# Fitting a nanobody to the side of a helix bundle

The target, a bacterial four-helix bundle protein, offers a surface where nonpolar side chains lie among acidic and basic ones. Covering the nonpolar groups releases water favorably, but covering a charge is costly unless it gains a polar partner. A binder, here a nanobody (VHH), has to manage both at once.

Target sequence: MFKFENLKVYQKALVFADIVYRITNSWPKQEIYGLTNQFRRAAISIALNIAEGSSRTNKDFSHFLSLARGSCFECVAILMIAKNQKLITNNQYLDIYGKCLEMSKMLSSLRTKINGN

Starting nanobody: QVQLQESGGGLVQAGGSLRLSCAASGTIREIARAGWYRQAPGKEREFVATIRGDDRTNYADSVKGRFTISRDNAKNTVYLQMNSLKPEDTAVYYCAVLIYNGGFKTYWGQGTQVTVSS

This is the structural model for those sequences.
């Protein structure tokens, strides 16, 4: 837990989750149990998978980093749905998409580092 | 301001049980993750168990099947039920809670001693 808190990708994942929580605060109340909940859960899962993996062997850590990267892809899928339902602007879509892509690349790079020394 | 109050530690014979509690007070909108960590004398702090906001749990291999983490959202309290205790479970146990309150921040408890006699 202590070491992973200093990882830049973990810190970015927490900031990203906060952005998702703030954006979804304005979404219609009927979305609370649906798209809002799914988006918030996917967003925080990026950070939580990094944290969980850091408590394990390097092989297990690599697996959990893959799960964190999968959560980035889930956020993109939900983001596309939200845009189609006009819950976010095109600028919000592009900004959040870029953040997911950046974290995905950072997670892949970290996986390579722990696997390849 | 968030404060954590740990309780339930103590001395127990091998094979016995203890239940740890970690109560969070203050302004809390959501608990995203809560967990227990332990530190034995001369060792690094190690992961024991976590529970996420969606109730998904994860356990260290050394405690699987013996320890159960749970929570009560109405009380903002996290529990660790420790069964079939062994002397190697002797440690200071720390609660850690990731809380959303207009931002995400981790809070740590002060620690509670668990001692398992043979």
């Amino acid at each position: 837990m202590f070491k992973f808190e200093n990882l830049k990708v973990y810190q970015k994942a927490l900031v990203f989750a906060d952005i998702v929580y703030r954006i979804t605060n304005s979404w219609p109340k009927q979305e609370i149990y649906g798209l809002t909940n799914q988006f918030r859960r996917a967003a925080i899962s990026i950070a939580l998978n990094i944290a969980e993996g850091s408590s394990r062997t390097n092989k297990d850590f690599s697996h959990f980093l893959s799960l964190a990267r999968g959560s980035c892809f889930e956020c993109v899928a939900i983001l596309m749905i939200a845009k189609n339902q006009k819950l976010i602007t095109n600028n919000q879509y592009l900004d959040i998409y870029g953040k997911c892509l950046e974290m995905s690349k950072m997670l892949s790079s970290l996986r390579t580092k722990i696997n390849g020394n | 301001q968030v404060q954590l109050q740990e309780s339930g530690g103590g001395l127990v014979q091998a094979g016995g049980s203890l239940r740890l509690s970690c109560a969070a007070s203050g302004t809390i909108r959501e608990i995203a993750r809560a967990g227990w960590y332990r530190q034995a004398p001369g060792k690094e702090r190690e992961f024991v168990a976590t529970i996420r906001g969606d109730d998904r749990t994860n356990y260290a291999d050394s405690v699987k099947g013996r320890f159960t983490i749970s929570r009560d959202n109405a009380k903002n309290t996290v529990y660790l039920q420790m069964n079939s205790l062994k002397p190697e479970d002797t440690a200071v146990y720390y609660c850690a809670v990731l809380i959303y309150n207009g931002g995400f921040k981790t809070y740590w408890g002060q620690g509670t001693q668990v001692t398992v006699s043979s």

Numbering is sequential along each chain, rather than by an antibody scheme. All structures and outcomes here are computed, so experiments might show different effects on binding.

At the start, the binder's CDR3 loop lies across target Leu14, Ala17, Asp18, Tyr21 and Ile44. CDR1 reaches target Tyr21 and Leu48, CDR2 meets the region around target Glu52, and the framework touches target Phe2 and Ser55. Each step edits the best design so far, called the template, and is compared with it.

## 1. Tyr59Leu

Tyr59Leu leaves the ranking about the same, and the template stays. The CDR2 tyrosine only grazes target Arg56, and leucine finds no lasting partner, so there is probably little to gain or lose.

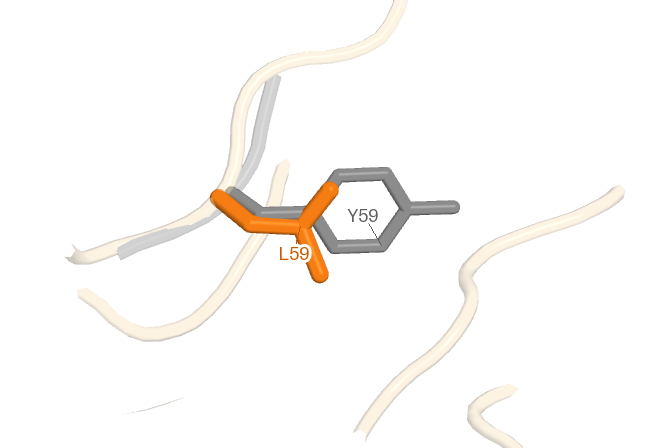
Tyr59Leu, with no target residue near enough to draw; close-ups show old side chains in gray, new ones in orange and target residues in blue. Dashes in these pictures mark polar contacts in a single prediction; only those that persist from model to model count as bonds in the text.

## 2. Asn58Ser

Asn58Ser ranks better and enters the template. In CDR2, asparagine hydrogen-bonds to target Glu52 and Arg56 and rests against Glu52. Serine keeps the bonds without that close packing. A compact hydroxyl may fit more easily, but the contacts do not clearly explain the gain.

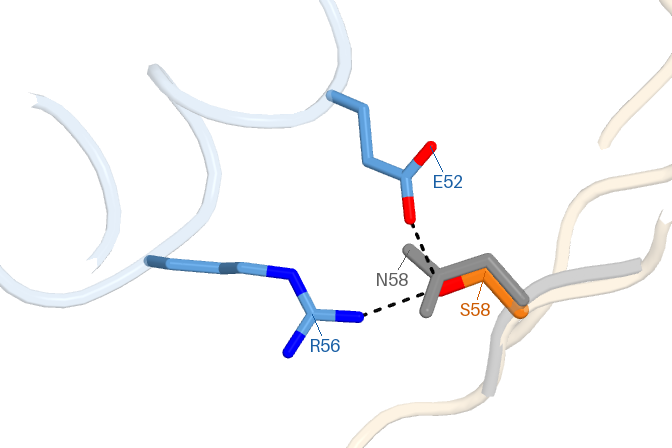
Asn58Ser beside target Glu52 and Arg56.

## 3. Ser58Asn + Asn101Gly

With Ser58Asn + Asn101Gly, predicted affinity is essentially unchanged, and neither edit is kept. The restored asparagine bonds to target Arg56 but not Glu52, while CDR3 position 101 makes no persistent contact in either form. Glycine might offset the reversal of step 2, but it is not tested alone.

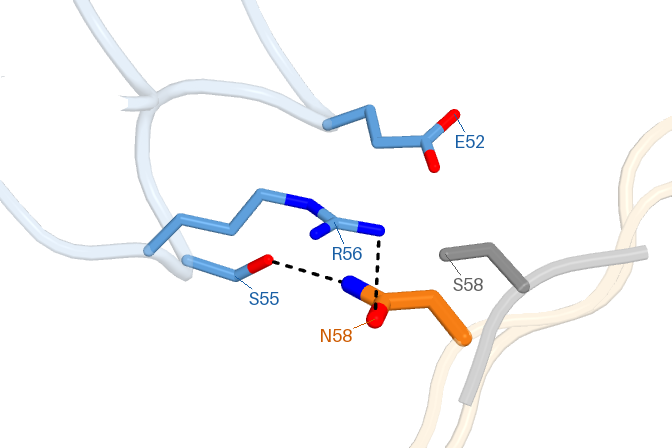
Ser58Asn with target Glu52, Ser55 and Arg56.

## 4. Leu98Asn

Leu98Asn ranks far worse and is discarded. In the template, this CDR3 leucine lies against target Leu14; with asparagine, the binder cannot be placed reliably. A likely reason is that an amide gives up water here without finding hydrogen bonds on its nonpolar neighbor.

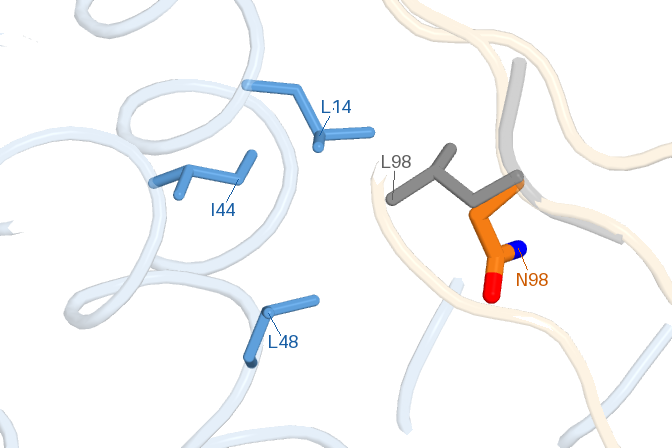
Leu98Asn, laid onto the template's pose, near target Leu14, Ile44 and Leu48.

## 5. Tyr100Phe

Tyr100Phe is strongly disfavored by the calculation, so tyrosine stays. This CDR3 residue hydrogen-bonds to target Asp18 and sits against Asp18 and Tyr21, whereas the variant has no dependable binding geometry. Phenylalanine lacks only the hydroxyl, which suggests that the bond to Asp18 matters greatly.

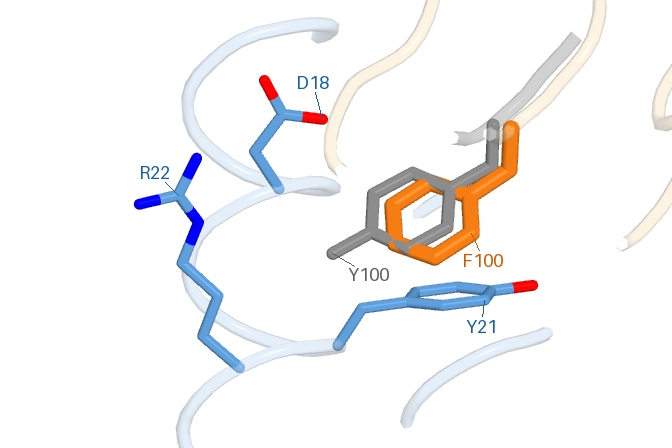
Tyr100Phe with target Asp18, Tyr21 and Arg22.

## 6. Tyr100Glu

Tyr100Glu makes predicted affinity fall sharply and is dropped. The modelled arrangement is too uncertain to assign new contacts. Glutamate plausibly does double harm, removing the ring that meets target Tyr21 and offering target Asp18 a negative charge in place of a hydrogen-bond donor.

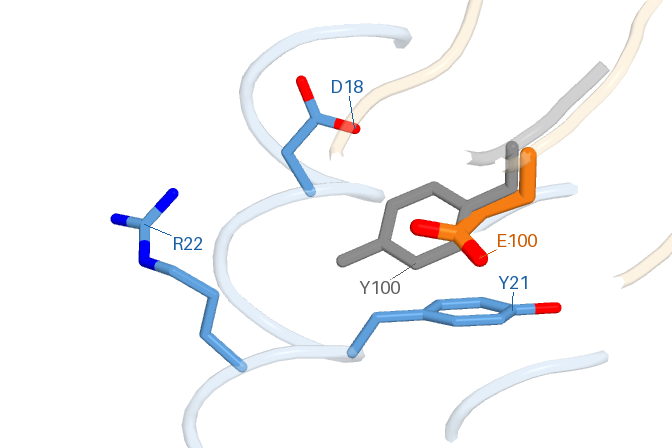
Tyr100Glu near target Asp18, Tyr21 and Arg22.

## 7. Leu98Phe + Tyr100Ser

Leu98Phe + Tyr100Ser ranks far worse, leaving the template unchanged. No trustworthy complex emerges. Phenylalanine may crowd target Leu14, and serine is probably too short to replace tyrosine against target Asp18 and Tyr21, but their effects cannot be separated.

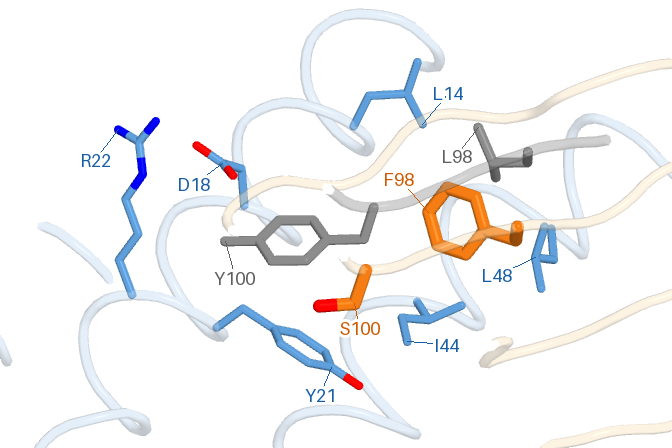
Leu98Phe + Tyr100Ser among target Leu14, Asp18, Tyr21, Arg22, Ile44 and Leu48.

## 8. Ala32Leu

Ala32Leu is predicted to destabilize the complex and is not kept. The CDR1 alanine only brushes target Ile44 and Leu48. Leucine settles against Ile44, and binder Ser58 gains contact with target Glu52, but binder Tyr100 loses both its hydrogen bond and its packing with target Asp18. Added bulk in one loop appears to disturb a more valuable interaction in another.

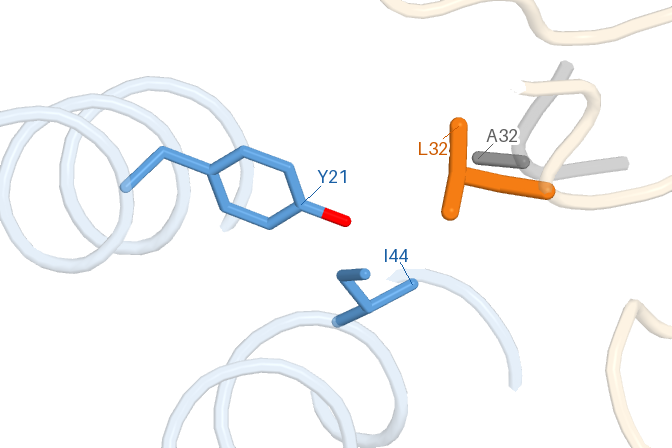
Ala32Leu beside target Tyr21 and Ile44.

## 9. Arg33Leu

Arg33Leu is favored by the calculation and joins Ser58 in the template. Both side chains at this CDR1 position lean on target Leu48. The partner is the same, so the gain may come from chemistry: leucine covers a nonpolar surface without drawing a charged group away from water.

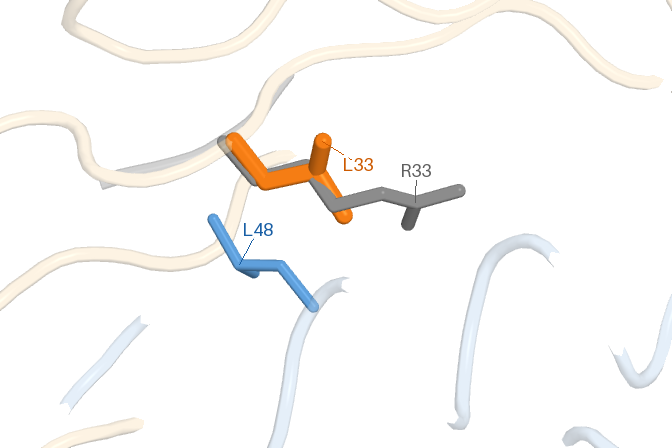
Arg33Leu next to target Leu48.

## 10. Leu98Arg

With Leu98Arg, predicted affinity falls steeply, and leucine is retained. The template's contact with target Leu14 gives way to an uncertain placement of the whole binder. Together with step 4, this suggests that the spot tolerates polar groups poorly, whether neutral or charged.

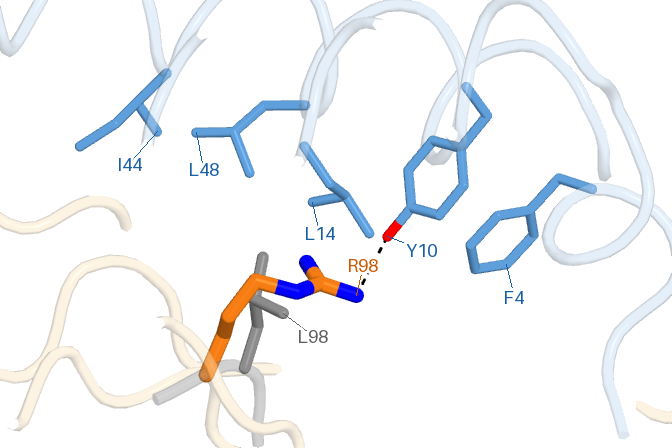
Leu98Arg among target Phe4, Tyr10, Leu14, Ile44 and Leu48.

## 11. Arg52Tyr

Arg52Tyr ranks far worse and is set aside. In the template, this CDR2 arginine lies along target Leu48, hydrogen-bonds to Asn49 and forms a salt bridge with Glu52. The variant cannot be positioned with confidence. Presumably a rigid, neutral ring cannot replace a flexible stem tipped with a positive charge.

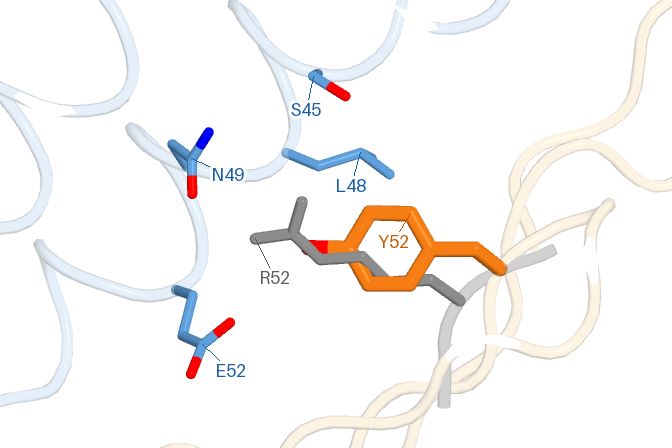
Arg52Tyr with target Ser45, Leu48, Asn49 and Glu52.

## 12. Tyr100Arg

Tyr100Arg ranks worse, so the template stands. Arginine keeps contact with target Tyr21 and forms a salt bridge with Asp18, but it also approaches the positive target Arg22, whose hydrogen bond to the backbone of binder Gly102 disappears. Satisfying Asp18 may explain why the penalty is milder than for phenylalanine or glutamate, while repulsion may explain why tyrosine still leads.

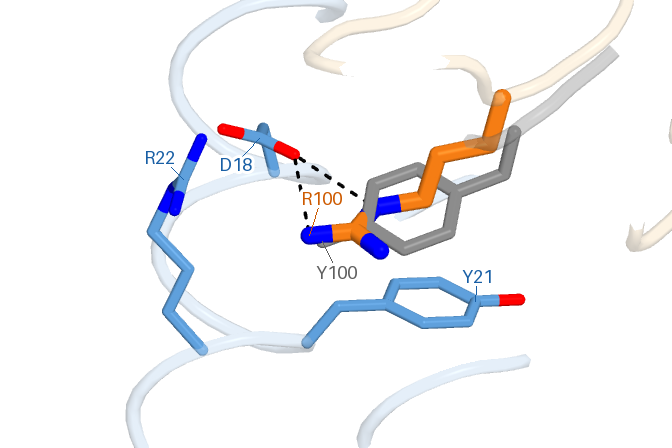
Tyr100Arg beside target Asp18, Tyr21 and Arg22.

## 13. Ser58Asn + Thr106Asp

With Ser58Asn + Thr106Asp, predicted affinity rises, and both edits enter the template. Asn58 keeps the hydrogen bond to target Glu52 but gives up serine's packing there and its bond to target Arg56. In CDR3, threonine only skims target Glu5, whereas aspartate touches and hydrogen-bonds to target Tyr10, despite the like charge of Glu5 nearby.

Elsewhere, binder Leu33 gains contact with target Glu52, and framework Tyr37 meets target Ser55 and bonds to the backbone of target Ala51. The new contacts plausibly outweigh the losses, though neither edit is isolated on this template.

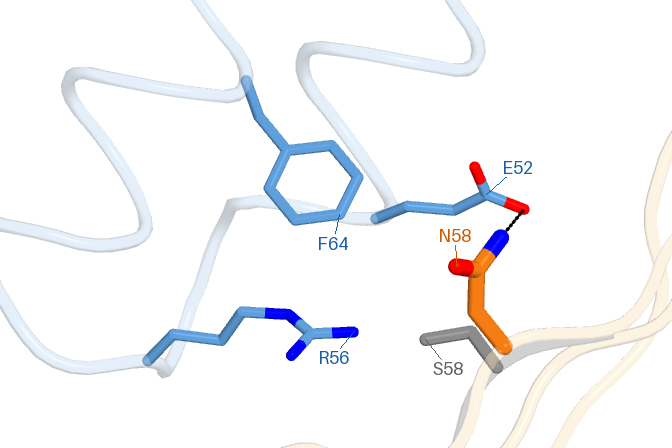
Ser58Asn with target Glu52, Arg56 and Phe64.

## 14. Asn58Phe + Tyr100Ile

Asn58Phe + Tyr100Ile is heavily disfavored by the calculation and goes no further. The binder's position becomes unreliable. Neither new side chain can supply the former hydrogen bonds to target Glu52 and Asp18. Earlier steps make position 100 a suspect, but phenylalanine may contribute too.

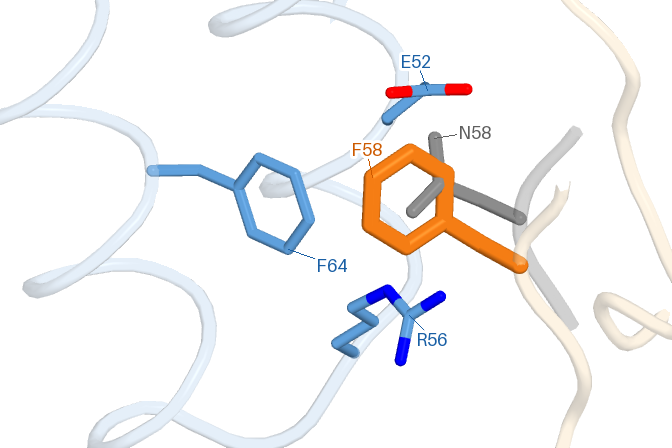
Asn58Phe near target Glu52, Arg56 and Phe64.

## 15. Asp54Trp + Tyr100Arg

Asp54Trp + Tyr100Arg ranks far worse and is rejected. In CDR2, Asp54 forms a salt bridge with target Arg41; tryptophan instead spreads over Arg41, Ile44 and Leu48. Arg100 touches target Tyr21 but does not engage Asp18. Backbone hydrogen bonds from binder Phe47 to target Ser55 and from binder Gly102 to target Arg22 are lost.

Neither the wider contact nor relief of the repulsion between binder Arg56 and target Arg41 appears to compensate. The drop exceeds that in step 12, hinting that tryptophan adds a cost, although the templates differ.

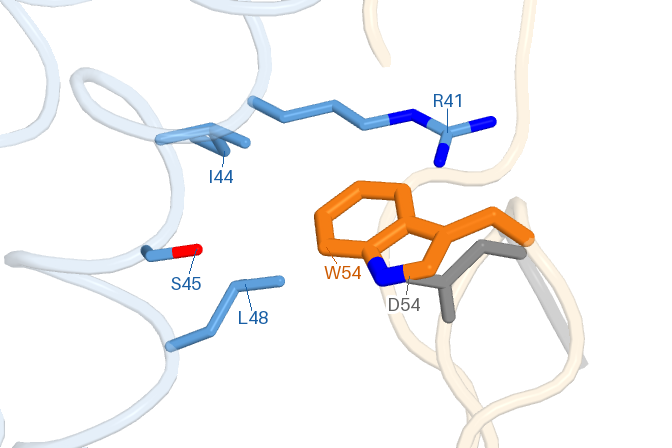
Asp54Trp among target Arg41, Ile44, Ser45 and Leu48.

## 16. Asp54Ile + Gly102Ile

Asp54Ile + Gly102Ile is predicted to destabilize the complex greatly and is not adopted. Neither isoleucine holds a target contact, so the salt bridge to target Arg41 and the backbone bond to target Arg22 vanish. Binder Glu30 also loses its packing against target Tyr21, and binder Tyr37 and Phe47 lose their bonds to the target backbone. Either edit could drive this broad loosening.

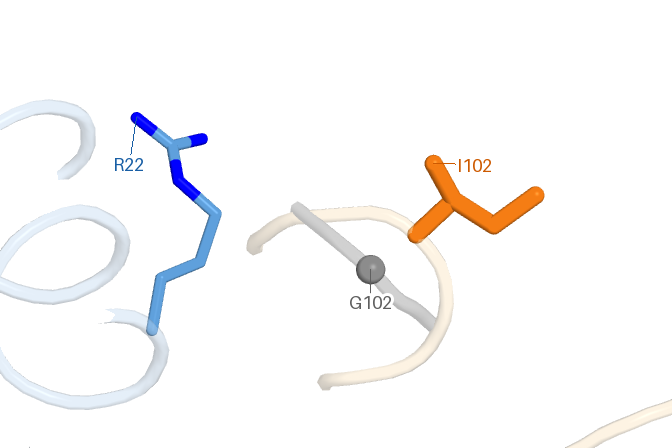
Gly102Ile beside target Arg22.

## 17. Asp54Arg

Asp54Arg ranks far worse, and aspartate remains. The salt bridge with target Arg41 is gone, and the new arginine finds no stable partner. Binder Glu30, Leu33 and Tyr37 also lose interactions with target Tyr21, Glu52 and Ala51, respectively. Every replacement tried here removes the negative charge, suggesting that the ion pair helps seat the binder.

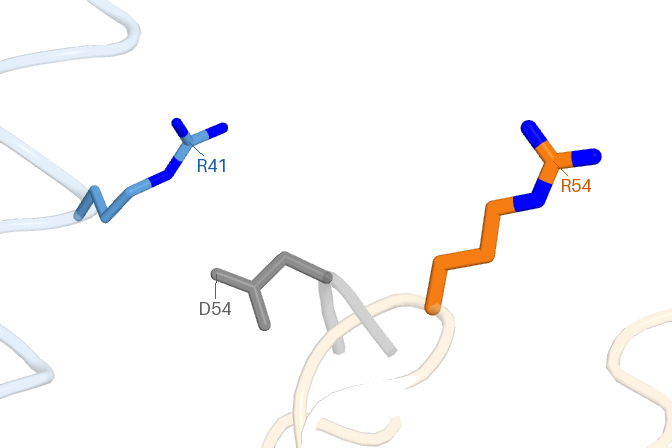
Asp54Arg next to target Arg41.

## What this target wants from a binder

The best design is the template from step 13, which ranks far better than the start and has a confidently predicted interface. It carries Arg33Leu + Thr106Asp, with position 58 back at asparagine.

Final nanobody: QVQLQESGGGLVQAGGSLRLSCAASGTIREIALAGWYRQAPGKEREFVATIRGDDRTNYADSVKGRFTISRDNAKNTVYLQMNSLKPEDTAVYYCAVLIYNGGFKDYWGQGTQVTVSS

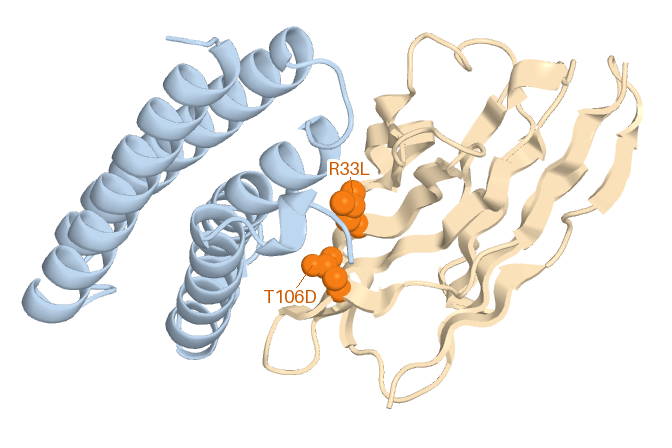
The final complex, with the target in pale blue, the binder in pale orange and side chains that differ from the start as orange spheres.

The predictions favor leucines against the target's leucines: binder Leu33 on target Leu48, and binder Leu98 on target Leu14. Binder Phe104 covers the neighboring helix surface, and framework Tyr37, Arg45, Phe47 and Trp108 extend the interface, though no edit tests these residues.

Around the nonpolar patch, the predictions favor matched polar partners: binder Tyr100 with its hydroxyl on target Asp18 and its ring on Tyr21, binder Arg52 opposite target Glu52, and binder Asp54 opposite target Arg41. A small polar residue, serine or asparagine, suits position 58. Binder Asp106 near target Tyr10 and binder Gly102 near target Arg22 also look useful, on evidence from paired edits only.

The calculations disfavor polar residues at binder position 98, extra bulk at 32, replacement of Tyr100, and removal of the charges at 52 and 54. On this surface, added nonpolar contact is not predicted to repay the loss of a well-placed hydrogen bond or salt bridge.